Reading a nanobody's swaps against a cytidine deaminase from Marinococcus

The target is cytidine deaminase from Marinococcus, shown here as a sequence that may be one domain of the protein.

Target sequence: MAIENELLERAKQAREQAYVPYSKFPVGAVFVGENGEWFEGCNIENSSYGLSNCAERTAVFSALRTGMRSGKMIAVIADTKGPVAPCGACRQVLSEFLPKDARIVLGNLQGDMKVTTMEELLPGAFGPEDL

The starting binder is a nanobody of 125 residues, numbered sequentially along the chain.

Starting nanobody: QVQLVESGGGLVQTGGSLRLSCAASGRTISTYDVGWFRQAPGKEREFVSSILSSNDPTFYANSVKGRFTISRDNAKNTVYLQMNSLKAEDTAVYYCAARNLEIIEVKWGVEYAYWGQGTQVTVSS

The two are predicted to dock like this:
């Protein structure tokens, strides 16, 4: 079985726990940490929309809480026509904790996926080395 | 058009160790995802372990986690599967397989395109 399928299935399961009363748009994610451990995330909205957290950030923050500071991959899934696209804020957060050549797996509920890299997702991202 | 040859199989007692090699030719293996699969007689081929291109993320079937380790040696153009604490249920023909997975939009289930001939591993009491 392809690992992308396993990651997307786990992300789909995580998506079911999303708290999305405002958008009605649940998203799920799985972040693969540097030690190979998987961390799930789903979006958690707030009535103050700027305080909402996306699935990708939720997954990354779950990993960081354990003391981890980098990962190897992320998978993201939502009910979209084509493979889901992370928002710009999530791309920036991911770029700090994933290397440029990290594999990004983006899926939908219809069995479509896009495999890409962190560099393609956010070319020339601002990072710690720019400070 | 990568060509893969497995080696390192053999007969070993329960609790023993073997290291399988997947030697590649025709192309550098560093740009490929490489997986190990195994097939026991009368059973379907099953996933064992993989190492992906780009940062070498590794993945393991639950049945082998903690006992098997996959690694890549780019200088030798070879992927290894170190198998420790072997059990009778690890007896199978082991295959390595490769795919070149670049930026792409596809259906789920991207299959491995290049396969070796297999190497027999037999674990006896």
């Amino acid at each position: 079985m392809a690992i992308e399928n396993e990651l997307l299935e786990r992300a789909k399961q995580a998506r079911e726990q999303a708290y999305v009363p405002y958008s009605k748009f649940p998203v799920g994610a799985v972040f693969v940490g540097e030690n190979g451990e998987w961390f799930e995330g789903c979006n958690i909205e707030n009535s103050s929309y700027g305080l909402s957290n996306c699935a990708e950030r939720t997954a990354v923050f779950s990993a960081l809480r354990t003391g981890m500071r980098s990962g190897k991959m992320i998978a993201v899934i939502a009910d979209t026509k084509g493979p889901v696209a992370p928002c710009g804020a999530c791309r920036q957060v991911l770029s700090e904790f994933l290397p440029k050549d990290a594999r990004i797996v983006l899926g939908n509920l219809q069995g479509d996926m896009k495999v890409t890299t962190m560099e393609e997702l956010l070319p020339g991202a601002f990072g710690p080395e720019d400070l | 058009q990568v060509q893969l040859v497995e080696s390192g199989g053999g007969l070993v007692q329960t609790g023993g160790s073997l290291r399988l090699s997947c030697a590649a030719s025709g192309r550098t293996i560093s740009t490929y995802d490489v997986g190990w699969f195994r097939q026991a007689p009368g059973k379907e081929r099953e996933f064992v372990s993989s190492i992906l291109s780009s940062n070498d993320p590794t993945f393991y079937a639950n049945s082998v986690k903690g006992r098997f380790t996959i690694s890549r040696d780019n200088a030798k153009n070879t992927v290894y599967l170190q198998m420790n604490s072997l059990k009778a249920e690890d007896t199978a023909v082991y295959y390595c397989a490769a795919r070149n997975l670049e930026i792409i939009e596809v259906k789920w289930g991207v299959e491995y395109a290049y396969w070796g001939q297999g190497t027999q591993v037999t674990v006896s009491s």

On the target, the site combines the helix around Ile3, Asn5 and Leu8, the strand from Gly111 to Thr116, and nearby Lys72, Met73 and Arg103. The binder's third loop (CDR3) runs beside that strand: its Ile104, Val106 and Trp108 make backbone hydrogen bonds with the target's Val115, Met113 and Gly111. Trp108 also packs against Asn5, Leu8 and Ile77. The second loop (CDR2) covers Met73 with Leu52, Pro57 and Phe59, while Ser53 hydrogen-bonds to Arg103. Asp33, in the first loop (CDR1), forms a salt bridge with Arg103 but sits near the like-charged Glu4.

Structures and effects alike are computed: each effect is a structure prediction model's judgment of the interface, and none has been confirmed by experiment. Each round tests its swaps on the incumbent, the best design so far.

1. In what direction, if any, would leucine 101 to glycine together with isoleucine 104 to glycine move binding to the target? Sharply downward, by prediction, so the incumbent stays. Leu101 packs against the target's Arg103 and Val115, and Ile104 also rests on Val115 while pairing with its backbone. With both swaps the model finds no placement it trusts. Glycine has no side chain to cover Val115, which probably matters, though the pair cannot be separated.

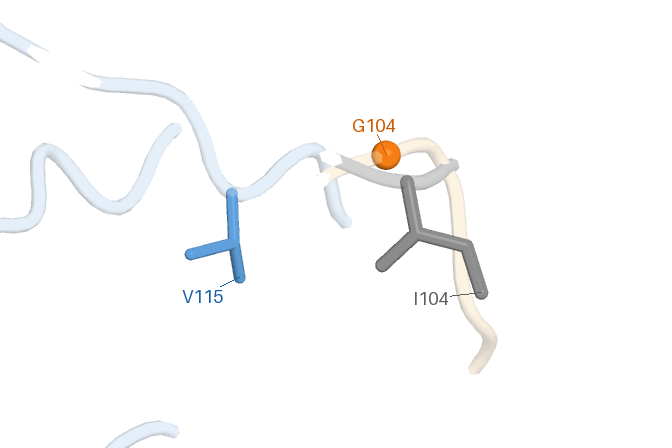
Close-up of isoleucine 104 to glycine beside the target's Val115, with the old side chain gray, the new one orange and the target blue. Dashes in these pictures mark polar contacts in a single prediction; the text goes by what most predictions agree on, which may be fewer bonds.

2. Explain what serine 53 to asparagine with serine 54 to leucine does to the binding of the binder. It is predicted to impair it severely, and the incumbent is kept. Both serines are in CDR2: Ser53 hydrogen-bonds to the target's Arg103, and the side chain of Ser54 to the backbone of Asp101. The double variant has no dependable modelled pose. Leucine is bulky and greasy, perhaps a poor neighbor for charged Asp101, but the share of each swap is unknown.

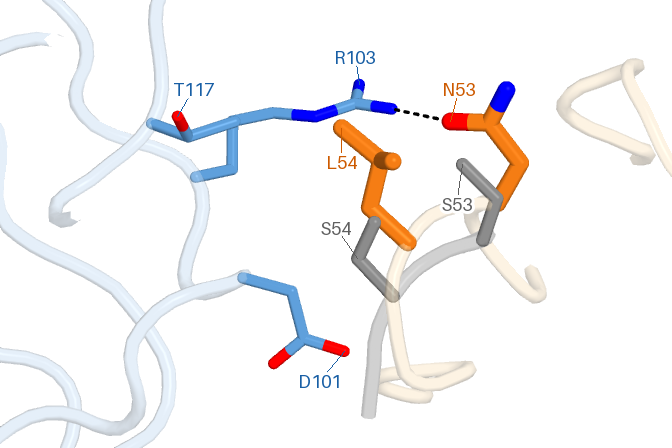
Close-up of serine 54 to leucine and serine 53 to asparagine, with the target's Asp101, Arg103 and Thr117.

3. Good or bad for binding: isoleucine 104 to glutamate plus lysine 107 to histidine? Very bad, the model expects; neither swap is kept. In the incumbent, Ile104 packs on the target's Val115, and Lys107 forms a salt bridge with Asp112. The variant's position on the target becomes too uncertain to read new contacts. A charged glutamate is likely to sit badly against greasy Val115, but histidine 107 may share the blame.

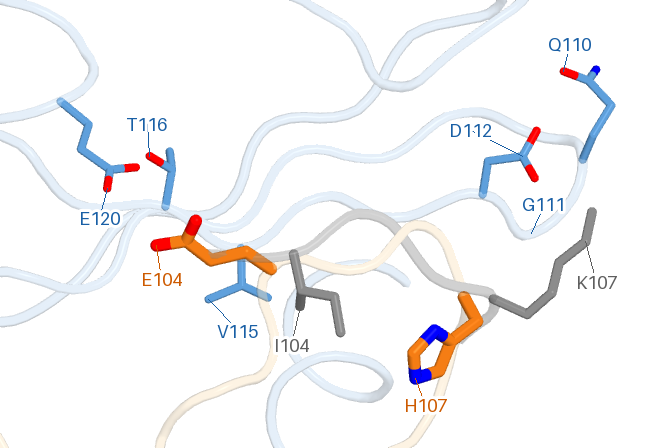
Close-up of lysine 107 to histidine and isoleucine 104 to glutamate, with target residues including Asp112, Val115 and Glu120.

4. How is the thermodynamic favourability of binding affected by valine 106 to proline? It is predicted to go down by a large margin, and the incumbent stands. Val106, in CDR3, packs on the target's Met113 and shares backbone hydrogen bonds with it. This swap is alone, so the loss of a reliable pose belongs to it. Proline's ring leaves its backbone without the usual N-H, which probably spoils the pairing along the strand.

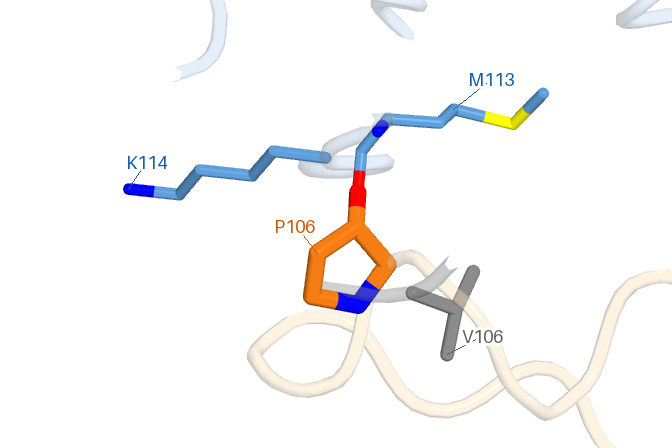
Close-up of valine 106 to proline, with the target's Met113 and Lys114.

5. Would one anticipate the variant with serine 54 to glycine to bind the target less well than the incumbent? No; better binding is predicted, and glycine 54 is carried forward. The hydrogen bond from Ser54 to the backbone of the target's Asp101 disappears, leaving only a slight touch. Nearby, the binder's Asn55 gains a hydrogen bond to the backbone of Lys72, while Val110 loses its packing on Met113. The new bond may outweigh what is lost, though the contacts alone cannot settle it.

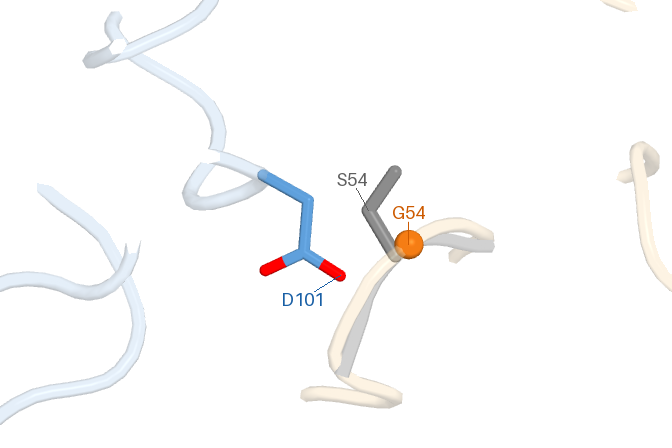
Close-up of serine 54 to glycine near the target's Asp101.

6. Is binding to the target preserved, improved, or reduced following aspartate 33 to serine and glutamate 105 to lysine? Greatly reduced, according to the model, so both swaps are dropped. Asp33 holds the salt bridge to the target's Arg103, and Glu105 lies against Lys114. The variant gives no trustworthy pose. Each swap removes a negative charge facing a positive target residue, a likely source of trouble, but the round does not say which counts more.

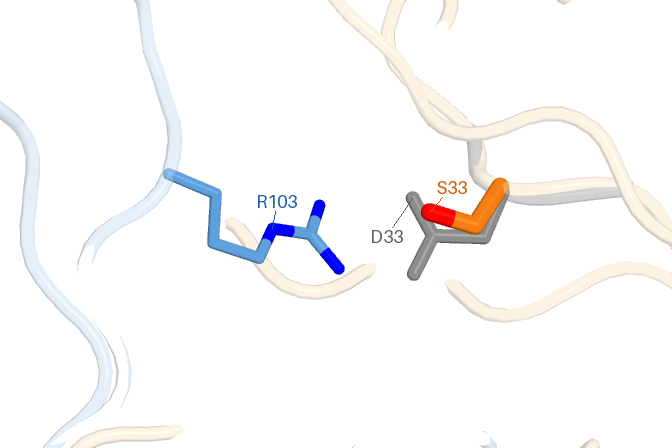
Close-up of aspartate 33 to serine near the target's Arg103, with the variant laid onto the earlier design's pose.

7. In what direction, if any, would proline 57 to leucine with glutamate 105 to leucine move binding to the target? Steeply downward, the prediction says, and the incumbent remains. Pro57 in CDR2 packs on the target's Lys72 and Met73; Glu105 in CDR3 lies on Lys114. The model cannot place the double variant with confidence. Leucine 105 gives up a negative charge beside a lysine, which may hurt, though the change at 57 is not ruled out.

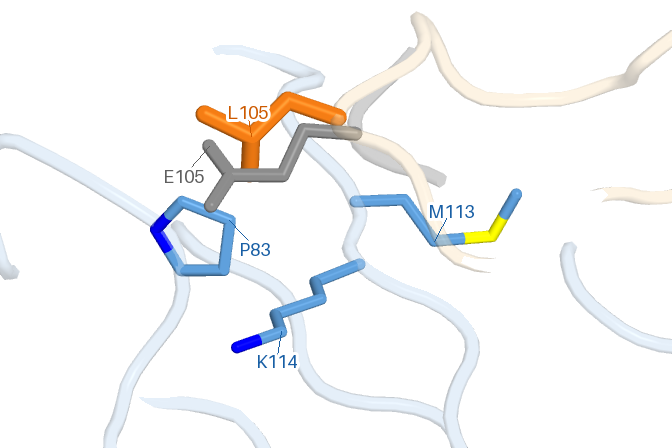
Close-up of glutamate 105 to leucine, with the target's Pro83, Met113 and Lys114.

8. Explain what aspartate 33 to tryptophan and phenylalanine 59 to tyrosine do to the binding of the binder. Together they are predicted to weaken it greatly, and neither is kept. Asp33 makes the salt bridge to the target's Arg103, and Phe59 packs among Ile3, Trp38 and Met73. No firm pose emerges for the variant. Tryptophan replaces a small charged residue with a large uncharged one, so the lost charge is a plausible cause; the effect of tyrosine 59 stays hidden.

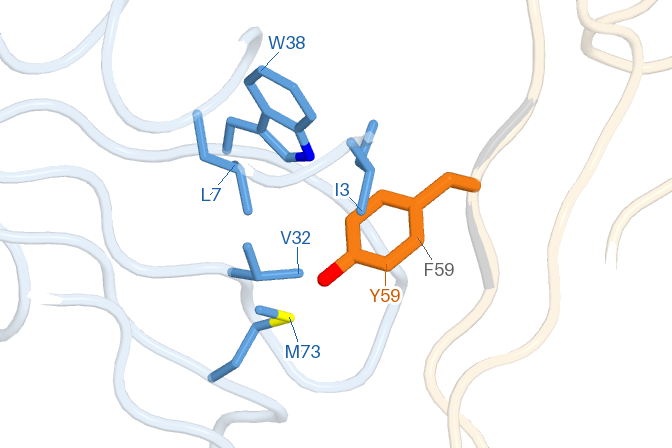
Close-up of phenylalanine 59 to tyrosine, with target residues including Ile3, Trp38 and Met73, and the variant laid onto the earlier design's pose.

9. Good or bad for binding: valine 106 to threonine along with valine 110 to leucine? Good, by the model's reckoning, and both become part of the incumbent. Threonine 106 keeps the backbone hydrogen bonds with the target's Met113 and the packing on it. At 110, valine only grazes Ala2 and Met113, whereas leucine packs on Met113. Leucine's larger greasy side chain probably helps there, but no variant separates the two swaps.

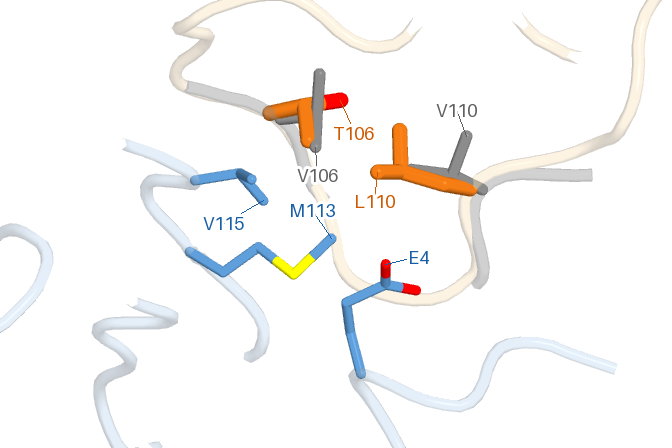
Close-up of valine 106 to threonine and valine 110 to leucine, with the target's Glu4, Met113 and Val115.

10. How is the thermodynamic favourability of binding affected by glycine 54 to serine? It is predicted to go down, though not drastically, and glycine stays. Serine 54 again hydrogen-bonds to the backbone of the target's Asp101 and packs on that residue. By contact count alone this looks like a gain, so the contacts do not explain the result. It does agree with the earlier swap in the opposite direction.

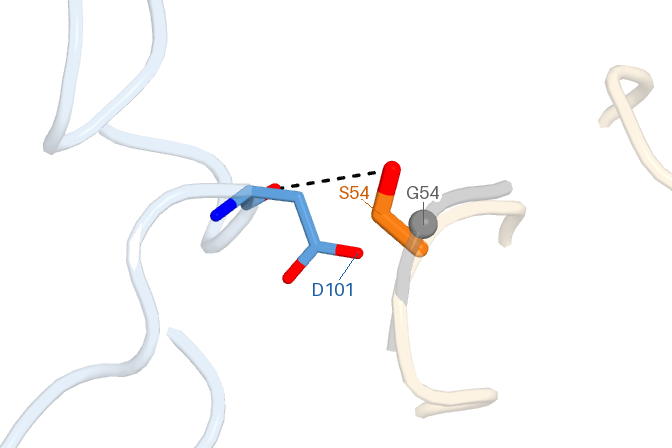
Close-up of glycine 54 to serine near the target's Asp101.

11. Would one anticipate the variant with aspartate 33 to glycine and serine 53 to alanine to bind the target less well than the incumbent? Yes, much weaker binding is predicted, and the incumbent holds. Both residues lose their links to the target's Arg103, and Leu52 no longer packs on it. Leu101 also leaves Val115, while Leu110 shifts toward Ala2 and Glu4. Neither new side chain can form a salt bridge or hydrogen bond, which probably loosens the grip on Arg103, with the shares unresolved.

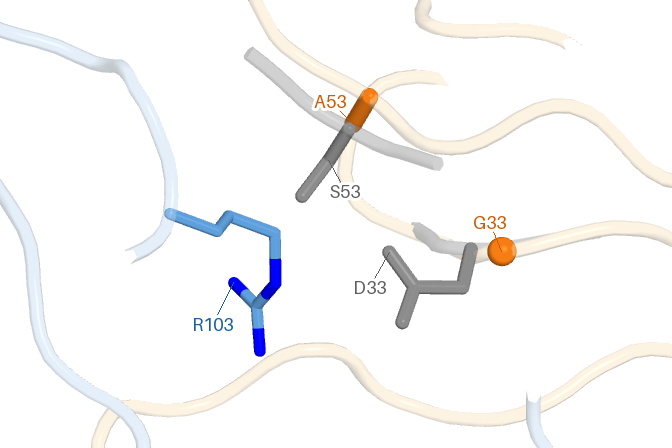
Close-up of aspartate 33 to glycine and serine 53 to alanine, with the target's Arg103.

12. Is binding to the target preserved, improved, or reduced following aspartate 33 to glutamate and glycine 54 to phenylalanine? Strongly reduced, the model predicts; both are set aside. Asp33 bridges to the target's Arg103, and Gly54 lies lightly by Asp101. The variant's pose cannot be relied on. Glutamate keeps the negative charge, so lost charge is not the answer here; added size, at one position or both, is a likelier one.

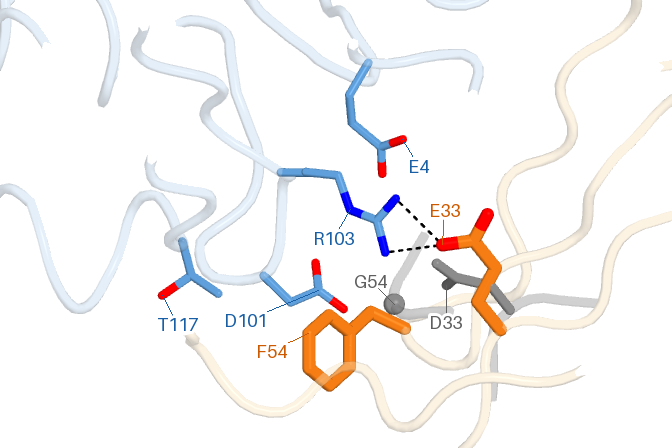
Close-up of aspartate 33 to glutamate and glycine 54 to phenylalanine, with target residues including Glu4, Asp101 and Arg103.

13. In what direction, if any, would glycine 54 to serine with isoleucine 103 to tyrosine move binding to the target? Far downward, as modelled, so the incumbent is unchanged. Serine 54 regains its hydrogen bond to the backbone of the target's Asp101, but Asn55 loses its own to Lys72. Ile103 packs on Thr116 and Glu120; tyrosine keeps no lasting contact there. Serine 54 alone costs less than this, so tyrosine 103 probably adds to the damage, perhaps because it is larger.

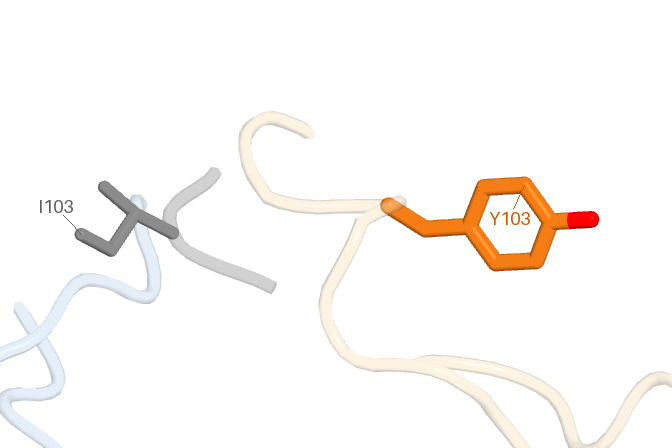
Close-up of isoleucine 103 to tyrosine, with the old binder laid onto the new pose and no target residue near enough to be drawn.

14. Explain what leucine 52 to glutamine and glycine 109 to asparagine do to the binding of the binder. The pair is predicted to impair it badly, and the incumbent is retained. Leu52 packs on the target's Met73 and Arg103, and the backbone of Gly109 hydrogen-bonds to Asn5. The model loses its certainty about where the variant sits. Glutamine is polar and probably suits Met73 less well than leucine, though asparagine 109 could be equally at fault.

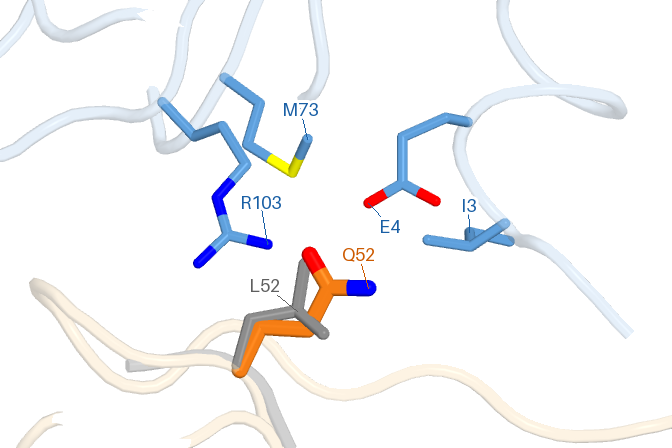
Close-up of leucine 52 to glutamine, with target residues including Ile3, Met73 and Arg103, and the variant laid onto the earlier design's pose.

15. Good or bad for binding: leucine 110 to methionine? Bad, and by a wide margin in the prediction; leucine stays. Methionine still packs on the target's Met113, as leucine does. The recorded loss is elsewhere: Ile104 no longer packs on Val115. Since the two side chains are both greasy and similar in size, the contacts give only a partial account of so large a drop.

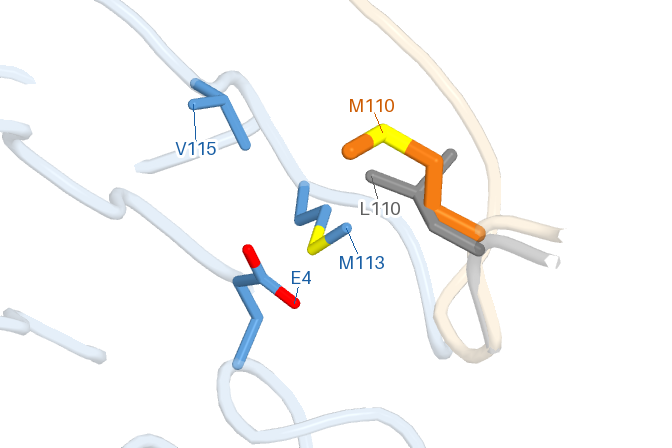
Close-up of leucine 110 to methionine, with the target's Glu4, Met113 and Val115.

16. How is the thermodynamic favourability of binding affected by aspartate 33 to alanine with threonine 106 to lysine? It is predicted to fall heavily, and neither swap is adopted. Asp33 supplies the salt bridge to the target's Arg103; Thr106 packs on Met113 and pairs with its backbone. The variant has no pose worth reading closely. Alanine cannot replace the lost charge, a probable handicap, but lysine 106 may contribute as well.

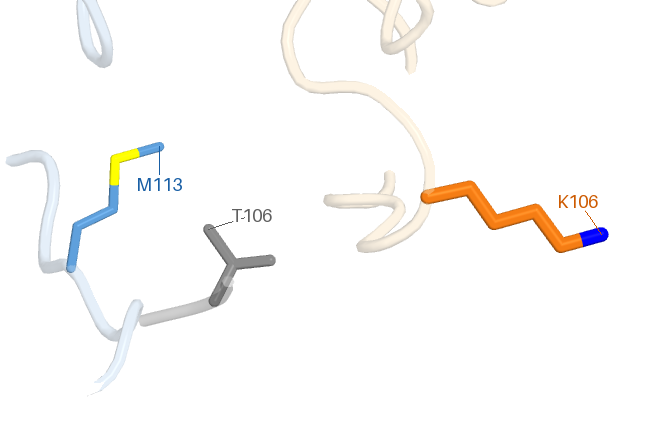
Close-up of threonine 106 to lysine near the target's Met113, with the variant laid onto the earlier design's pose.

17. Would one anticipate the variant with asparagine 100 to lysine and isoleucine 104 to valine to bind the target less well than the incumbent? No; better binding is predicted, and both swaps are carried forward. Residue 100, in CDR3, has no lasting target contact before or after. Valine 104 keeps both the backbone hydrogen bonds with the target's Val115 and the packing on it. The contacts therefore do not explain the gain, nor show which swap brings it.

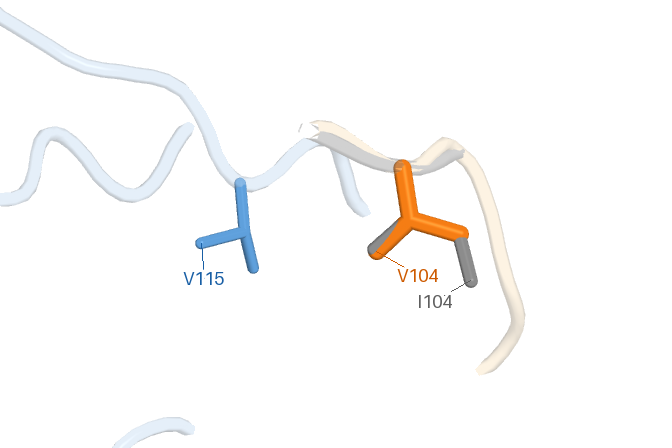
Close-up of isoleucine 104 to valine beside the target's Val115.

The overall best is the design from round 17, carrying glycine 54, lysine 100, valine 104, threonine 106 and leucine 110. It is predicted to bind far better than the starting nanobody.

Final nanobody: QVQLVESGGGLVQTGGSLRLSCAASGRTISTYDVGWFRQAPGKEREFVSSILSGNDPTFYANSVKGRFTISRDNAKNTVYLQMNSLKAEDTAVYYCAARKLEIVETKWGLEYAYWGQGTQVTVSS

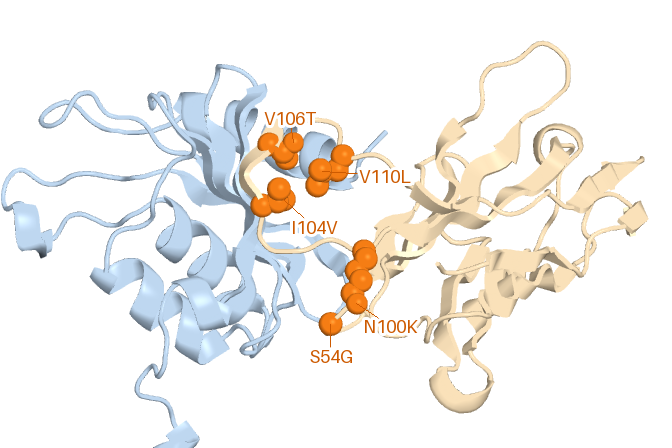
The whole final complex, with the target pale blue, the binder pale orange, and the side chains that differ from the start as orange spheres.

What does this target want from a binder? The predictions favor a CDR3 that pairs with the target strand through its backbone. Positions 104 and 106 suit compact, branched side chains: valine at 104 and threonine at 106 both occur in improved designs. Proline at 106 is best avoided. Glycine or glutamate at 104 and lysine at 106 appear only in failing pairs, so the case against them is weaker. Position 110 favors leucine; methionine alone fares far worse there, for reasons the contacts only partly show. Trp108 fills the largest share of the site and is never varied, so its importance is inferred from its contacts.

Around the target's Arg103, the predictions favor keeping Asp33 and Ser53. Every replacement at either position fails, but always beside a second swap. Position 54 wants glycine: serine is modelled as weaker in both directions of the comparison, and bulky leucine and phenylalanine appear only in failing pairs.

Near Met73, greasy Leu52, Pro57 and Phe59 remain the sensible choices, and Ile103 is better kept than changed to tyrosine. Glu105 facing Lys114, and Lys107 facing Asp112, match charge with opposite charge; their replacements fail too, though never in isolation. A final caution is that added contacts do not guarantee a better prediction, as serine 54 shows.